# Substitutions in a minibinder directed against a stress-response A/B barrel protein

An arginine, long and positively charged among mostly uncharged neighbours, stands out in the last β-strand of the target, a stress-response A/B barrel domain-containing protein from Bacillota.

Target sequence: MVKHIVIYQLREDCDKQAAVQEISQALESLVGVIPGLQWLEVCPTYQGDADYVLYSEFDSAEALAGYQVHPDHVAAKEVVHKYVATRMAADYEY

Starting minibinder, 83 residues: QSAEEYARELRLIRREVRAMRVLLQRGATRASFSYGMRPSLAEVQRAYRQVYAEMAPEIEALGFRLEINFDDPDFPGFTARRR

Predicted complex (target, then binder):
């Protein structure tokens, strides 16, 4: 089991609340479509430097690798690319 | 890009590599950082390479390999993976 966690800052020149909602819709719909993606949520932050957190769980490191190149995920990332200024990711085996 | 702007980029990238180090020390098996969505500008890439030369040894001391890949579709920039 793998947790894939990404912390994002959005561009200051966008409506951050609307951007997070659009990103959430694009990414959360991938659960049940992409093999081995068990759970995915997009969580706005309440404080700190980041604007939102992506929290996801995968069956394995192999499933996470497949997700990263999956056509539906690649398509959803176009929404993310419109708004994101920085990102930091960490993967945990558990 | 001015010398001040370049120095600011270095400080931000250095800070993010320090954050990666903490995550790896706390049990992450992989960590990635991307400054901007398109680090295609030569000056930004130069800043990454300068920080790599400065800080890769401390990531490697933890048992990870620090890599630069500006063409990574998910995380263009730094990735640390267990060696």
């Amino acid at each position: 089991m793998v947790k894939h966690i990404v912390i994002y800052q959005l561009r200051e020149d966008c409506d951050k609340q609307a951007a997070v909602q659009e990103i959430s819709q694009a990414l959360e719909s991938l659960v049940g479509v992409i093999p081995g993606l068990q759970w995915l949520e997009v969580c706005p932050t309440y404080q700190g430097d980041a604007d939102y957190v992506l929290y996801s769980e995968f069956d394995s490191a192999e499933a996470l690798a497949g997700y990263q190149v999956h056509p539906d995920h690649v398509a959803a990332k176009e929404v993310v690319h419109k708004y994101v200024a920085t990102r930091m990711a960490a993967d945990y085996e558990y | 890009q001015s010398a001040e702007e370049y120095a600011r980029e270095l400080r931000l990238i250095r800070r993010e590599v320090r954050a990666m180090r903490v995550l790896l020390q706390r049990g992450a098996t992989r960590a990635s950082f991307s400054y901007g969505m398109r680090p295609s500008l030569a000056e930004v890439q130069r800043a990454y390479r300068q920080v790599y030369a400065e800080m890769a040894p401390e990531i490697e001391a933890l048992g990870f390999r620090l890599e630069i890949n500006f063409d990574d579709p998910d995380f263009p920039g730094f990735t640390a993976r267990r060696r």

All structures and effects on binding described here were computed rather than measured, and are at best reasonable guesses. Each mutant was made from, and compared with, the best design up to that point, termed the template. Substitutions always refer to the binder.

## 1. Arg30→Pro

Arg30→Pro was predicted to weaken binding. Neither the starting design nor this mutant could be placed reliably on the target, so no contact explained the result. Position 30 lay in the binder's first strand, where proline would remove a backbone hydrogen-bond donor.

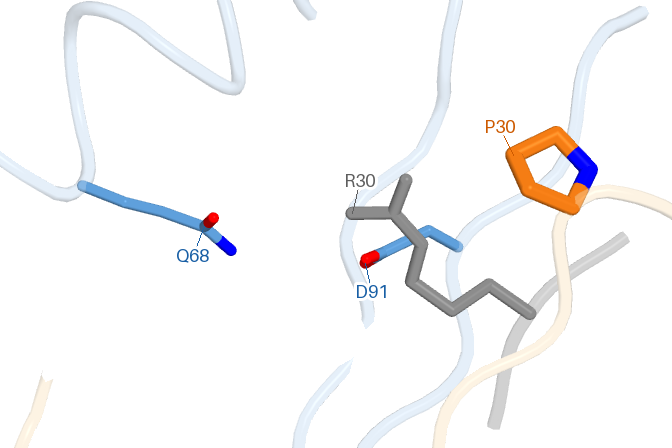
Arg30→Pro, with the old side chain in gray, the new one in orange, and target Gln68 and Asp91 in blue. Throughout, dashed lines are the polar contacts of just the one model drawn; only those that persist from model to model count as bonds in the text.

## 2. Ser32→Phe

Relative to the template, Ser32→Phe gave a poorer predicted binder. A bulky aromatic ring replaced a small hydroxyl side chain in the first strand, but the binding mode remained uncertain and the cause could not be traced.

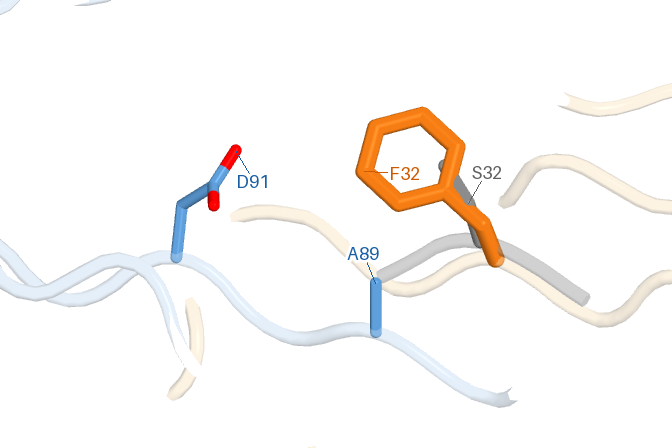
Ser32→Phe, shown with target Ala89 and Asp91.

## 3. Ser34→Met + Phe75→Val

Ser34→Met + Phe75→Val produced weaker computed binding. The pair put a longer, nonpolar side chain in the first strand and removed a ring from a loop. Without a dependable complex, neither substitution could be singled out.

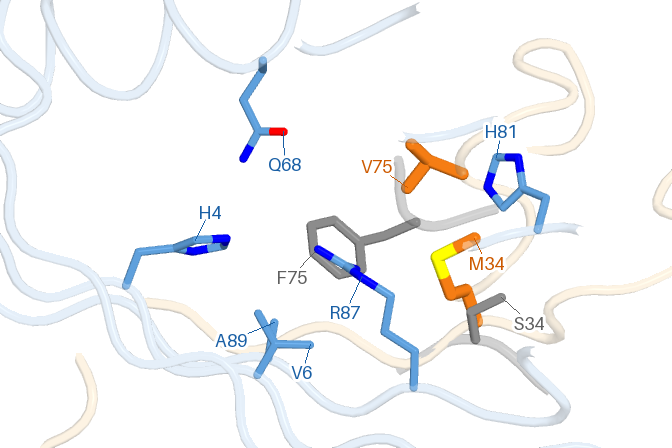
Ser34→Met + Phe75→Val, with target residues including His81, Arg87 and Ala89.

## 4. Ala31→Trp + Ser32→Gln

With Ala31→Trp + Ser32→Gln present, the binder's hold was expected to loosen. Two adjacent strand residues grew larger, and the binder still had no settled position from which to judge their separate effects.

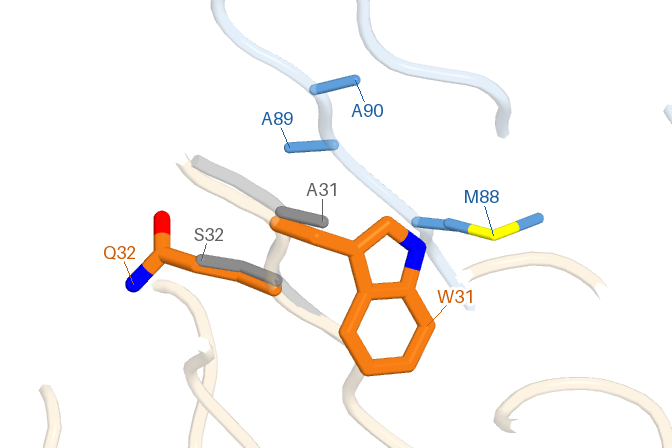
Ala31→Trp + Ser32→Gln, with target Met88, Ala89 and Ala90.

## 5. Gly27→Trp

For Gly27→Trp, predicted affinity was compromised. The loop leading into the first strand may have needed the flexibility of glycine, although no trustworthy interface was available to support that inference.

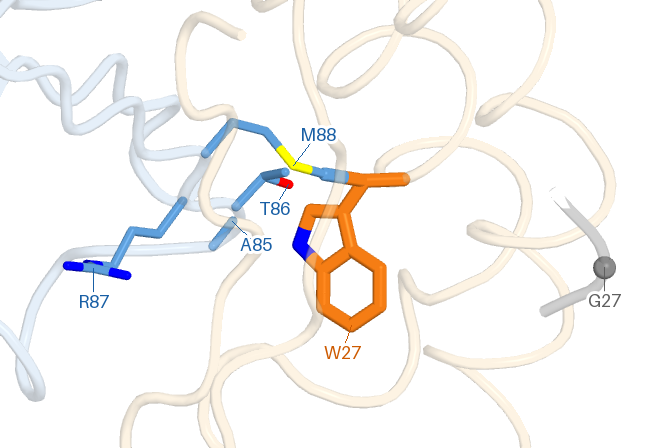
Gly27→Trp, with the old binder laid onto the new pose beside target Ala85 to Met88.

## 6. Gly36→Pro

The prediction for Gly36→Pro was weaker binding. Proline would restrict the loop just after the first strand, but the docking stayed unresolved, leaving any effect on contacts unknown.

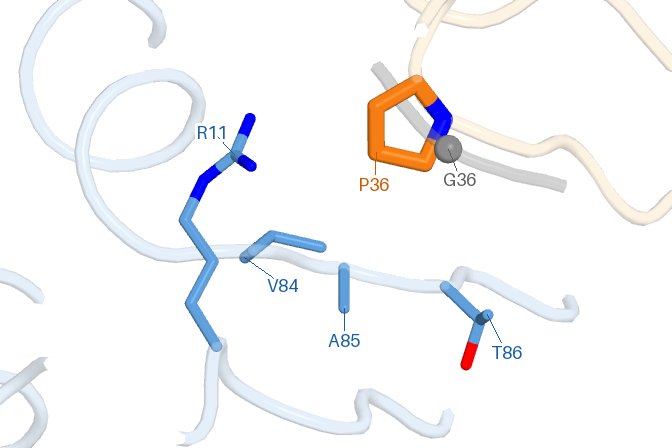
Gly36→Pro, with target Arg11, Val84, Ala85 and Thr86.

## 7. Asp74→Glu

Compared with the template, Asp74→Glu gave a roughly equivalent predicted binder. It lengthened a loop side chain while preserving its charge, and no clear binding mode emerged. The starting design remained the template.

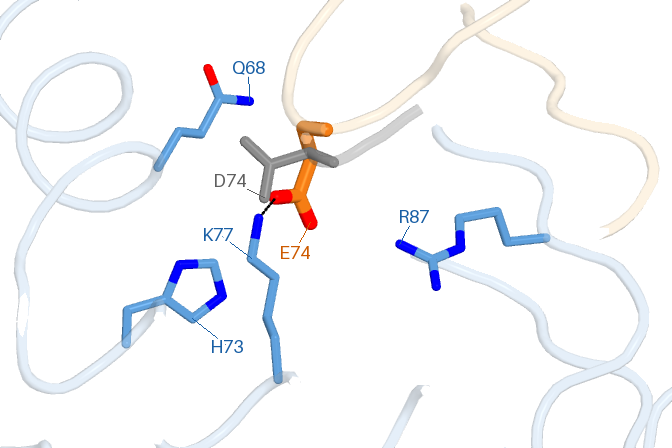
Asp74→Glu, with target Gln68, His73, Lys77 and Arg87.

## 8. Thr29→Val

Thr29→Val produced far tighter modelled binding and became the template. The binder now took up a well-defined position, with Val29, in its first strand, forming a backbone hydrogen bond to target Asp91 and resting against Asp91 and Glu93.

Valine has nearly the shape of threonine, with a methyl group in place of the hydroxyl. Since either residue can supply the backbone bond, the gain probably came from a nonpolar, β-branched side chain helping the binder's strand settle alongside the target's.

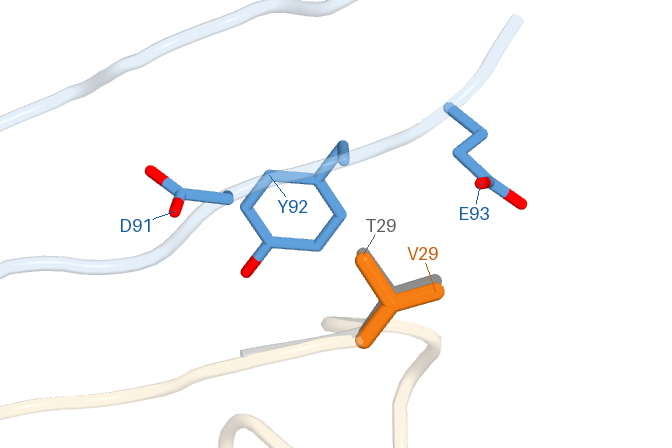
Thr29→Val, with target Asp91, Tyr92 and Glu93.

## 9. Val29→Arg

With Val29→Arg, the binder's hold was predicted to loosen greatly. The defined complex disappeared, along with valine's contacts to target Asp91 and Glu93. A positive charge might seem suited to those acids, but it apparently could not replace a compact nonpolar group.

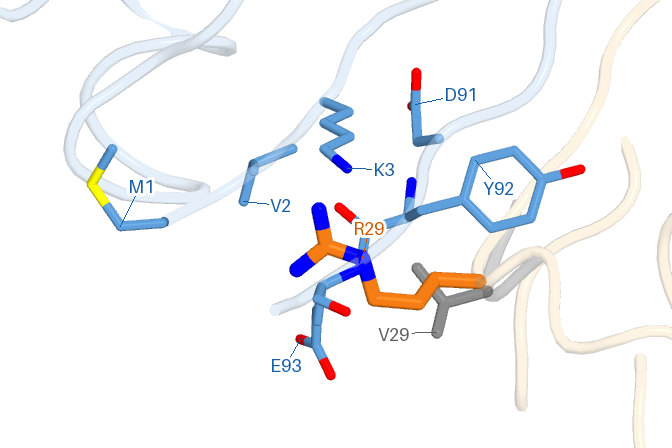
Val29→Arg laid onto the template's pose, with target residues including Asp91, Tyr92 and Glu93.

## 10. Val29→Met

Computed affinity for Val29→Met was severely compromised. The pairing with target Asp91 again gave way to an uncertain placement. Because methionine is also nonpolar, the four residues compared here suggested that position 29 needed both hydrophobicity and a short, branched shape. Val29 was retained.

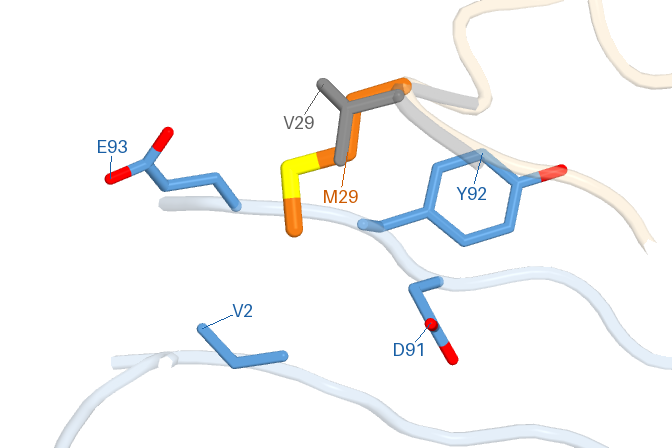
Val29→Met, with target Val2, Asp91, Tyr92 and Glu93.

## 11. Ser32→Glu

Ser32→Glu was predicted to strengthen binding and was carried forward. Serine had offered only a backbone hydrogen bond to target Ala89. Glutamate kept that bond and added a salt bridge to target Arg87, a plausible source of the gain.

The interface also shifted elsewhere. Binder Arg30 gained a salt bridge to target Asp91, and binder Phe75 settled against target His81 and Val84. Binder Ser34 and Met37 lost their packing against target Arg87, and Met37 also drew away from His81.

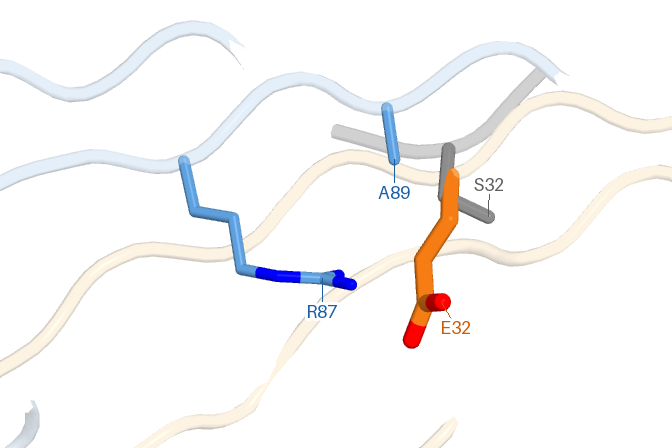
Ser32→Glu, with target Arg87 and Ala89.

## 12. Asp72→Gln

Relative to the template, Asp72→Gln made an approximately equal predicted binder and was not kept. The loop aspartate had formed a hydrogen bond with target His81, whereas glutamine only grazed His81 and Lys77. That bond therefore seemed to contribute little.

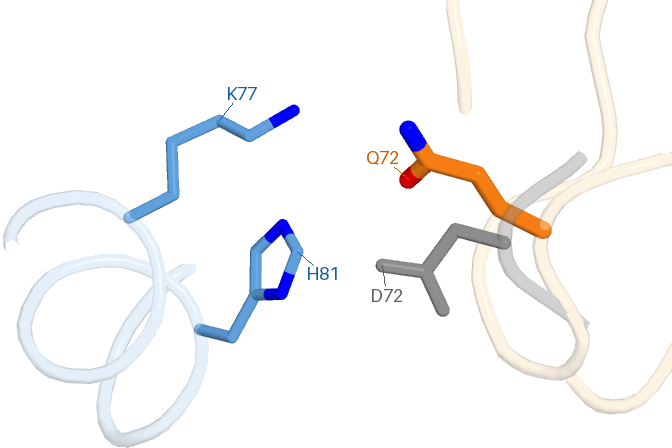
Asp72→Gln, with target Lys77 and His81.

## 13. Phe33→Glu

Phe33→Glu produced much weaker predicted binding. The phenylalanine had lain against target Met88, and the mutant could no longer be docked with confidence. Side chains alternate between the faces of a strand, so the charge that suited position 32 probably met a nonpolar environment at position 33.

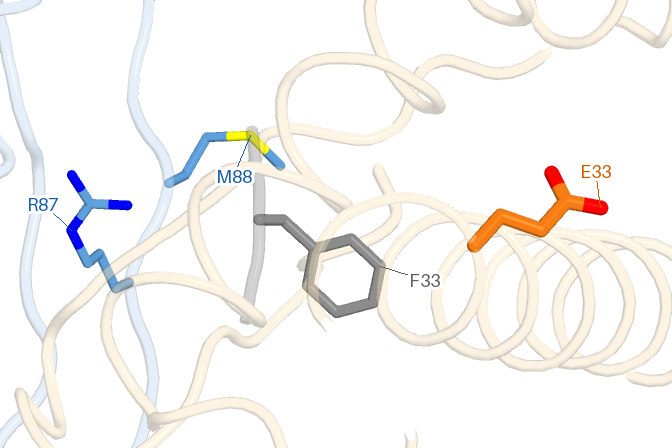
Phe33→Glu laid onto the template's pose, with target Arg87 and Met88.

## 14. Arg30→Phe + Ser34→Glu

With Arg30→Phe + Ser34→Glu in place, the binder's hold was expected to tighten, and both substitutions entered the template. Phe30 gave up the salt bridge to target Asp91 but preserved the backbone bond and packing there. Glu34 kept serine's backbone bond to target Arg87 and added both packing and a salt bridge, so that two binder glutamates now engaged this arginine.

Elsewhere, binder Arg82 gained a salt bridge to target Glu93, while binder Leu23 and Phe75 lost their packing against target Ala90 and Arg87, respectively. This mutant alone could not divide the credit between its substitutions.

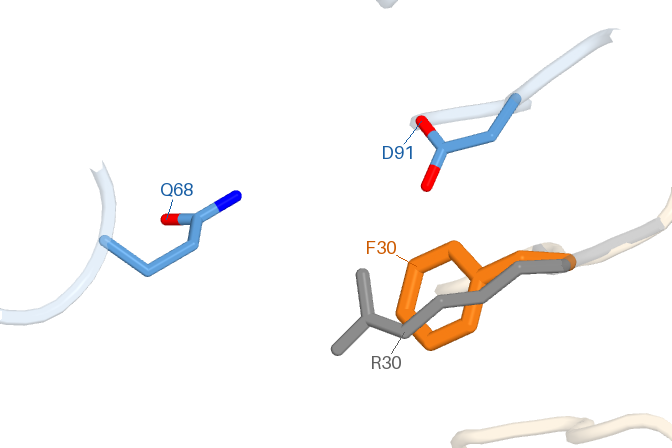
Arg30→Phe, with target Gln68 and Asp91.

## 15. Glu34→Ser

For the reversion Glu34→Ser, modelled affinity was reduced. The backbone bond to target Arg87 survived, but the packing and salt bridge at position 34 were lost, as was the bridge from binder Arg82 to target Glu93. With Phe30 held constant, this comparison isolated a benefit from Glu34, which was retained. Whether Phe30 itself helped remained open.

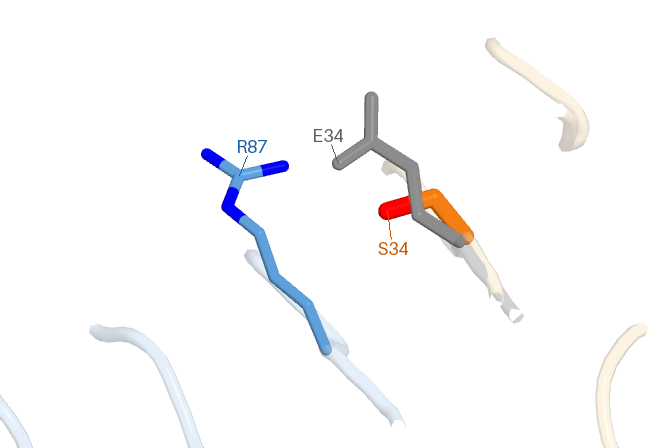
Glu34→Ser, with target Arg87.

## 16. Phe30→Ile + Glu32→Asp

Phe30→Ile + Glu32→Asp was predicted to weaken binding sharply. Ile30 nevertheless made the same kinds of contact with target Asp91, and Asp32 kept the salt bridge to target Arg87 and the backbone bond to Ala89. Only the bridge from binder Arg82 to target Glu93 disappeared, so the contacts explained the size of the loss poorly. The shorter acid may have strained the pairing, or the ring may have mattered.

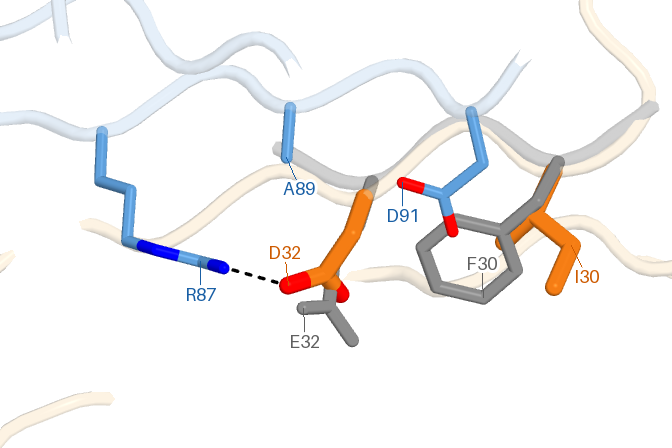
Phe30→Ile + Glu32→Asp, with target Arg87, Ala89 and Asp91.

## 17. Phe30→Tyr + Glu32→Asn

Against the template, Phe30→Tyr + Glu32→Asn gave a far poorer predicted binder. Tyr30 preserved the contacts with target Asp91, and Asn32 the backbone bond to target Ala89, but the neutral amide met Arg87 with a hydrogen bond instead of a salt bridge. Binder Phe75 also parted from target Val84, and binder Arg82 from target Glu93. The missing charge may have contributed, though its effect could not be separated from that of the tyrosine.

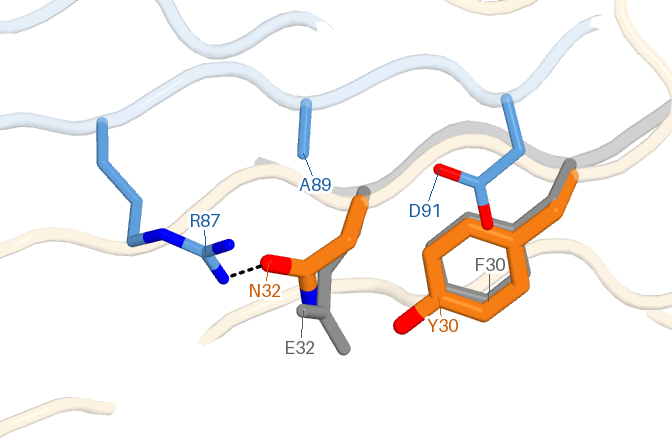
Phe30→Tyr + Glu32→Asn, with target Arg87, Ala89 and Asp91.

## 18. Ala19→Met + Ala31→Glu

Ala19→Met + Ala31→Glu produced far weaker computed binding. Binder Ala19, in the first helix, had brushed target Met88, while Ala31, in the first strand, had lightly contacted target Ala89 and Ala90. The mutant had no reliable placement. Crowding at either position, or burial of the new charge, could have been responsible.

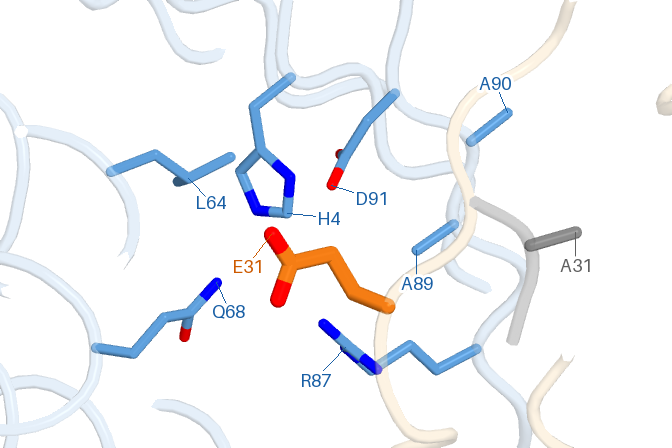
Ala31→Glu laid onto the template's pose, with target residues including Ala89, Ala90 and Asp91.

## The final design and the target's preferences

The best design was mutant 14, which carried Thr29→Val + Arg30→Phe + Ser32→Glu + Ser34→Glu. It had a confidently modelled interface and was predicted to bind far better than the starting design.

Final sequence: QSAEEYARELRLIRREVRAMRVLLQRGAVFAEFEYGMRPSLAEVQRAYRQVYAEMAPEIEALGFRLEINFDDPDFPGFTARRR

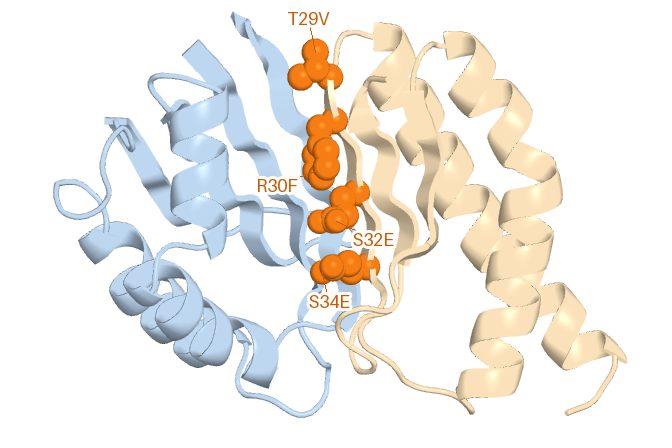
The whole final complex, with the target in pale blue, the binder in pale orange and the side chains that differ from the start as orange spheres.

The predictions favored a binder that paired its first strand with the target's last, through backbone bonds from Val29 and Phe30 to target Asp91, Glu32 to Ala89, Glu34 to Arg87, and the adjoining Gly36 to Ala85. On one face, they favored glutamates at binder positions 32 and 34, both reaching target Arg87. On the other, nonpolar binder residues Met20, Leu23 and Phe33 gathered around target Met88. At the margins, binder Ala28 met target Tyr92, Tyr35 met Thr86, Phe75 met His81 and Val84, and Arg82 bridged to Glu93, although none of these was tested alone.

The clearest predicted preference was for a compact, branched, nonpolar residue at binder position 29, where valine far surpassed threonine, arginine and methionine. The predictions also disfavored an acid in place of Phe33 and a return to serine at position 34. On the less specific evidence of paired substitutions, they argued against shortening Glu32 while replacing Phe30, and against enlarging Ala19 and Ala31 together.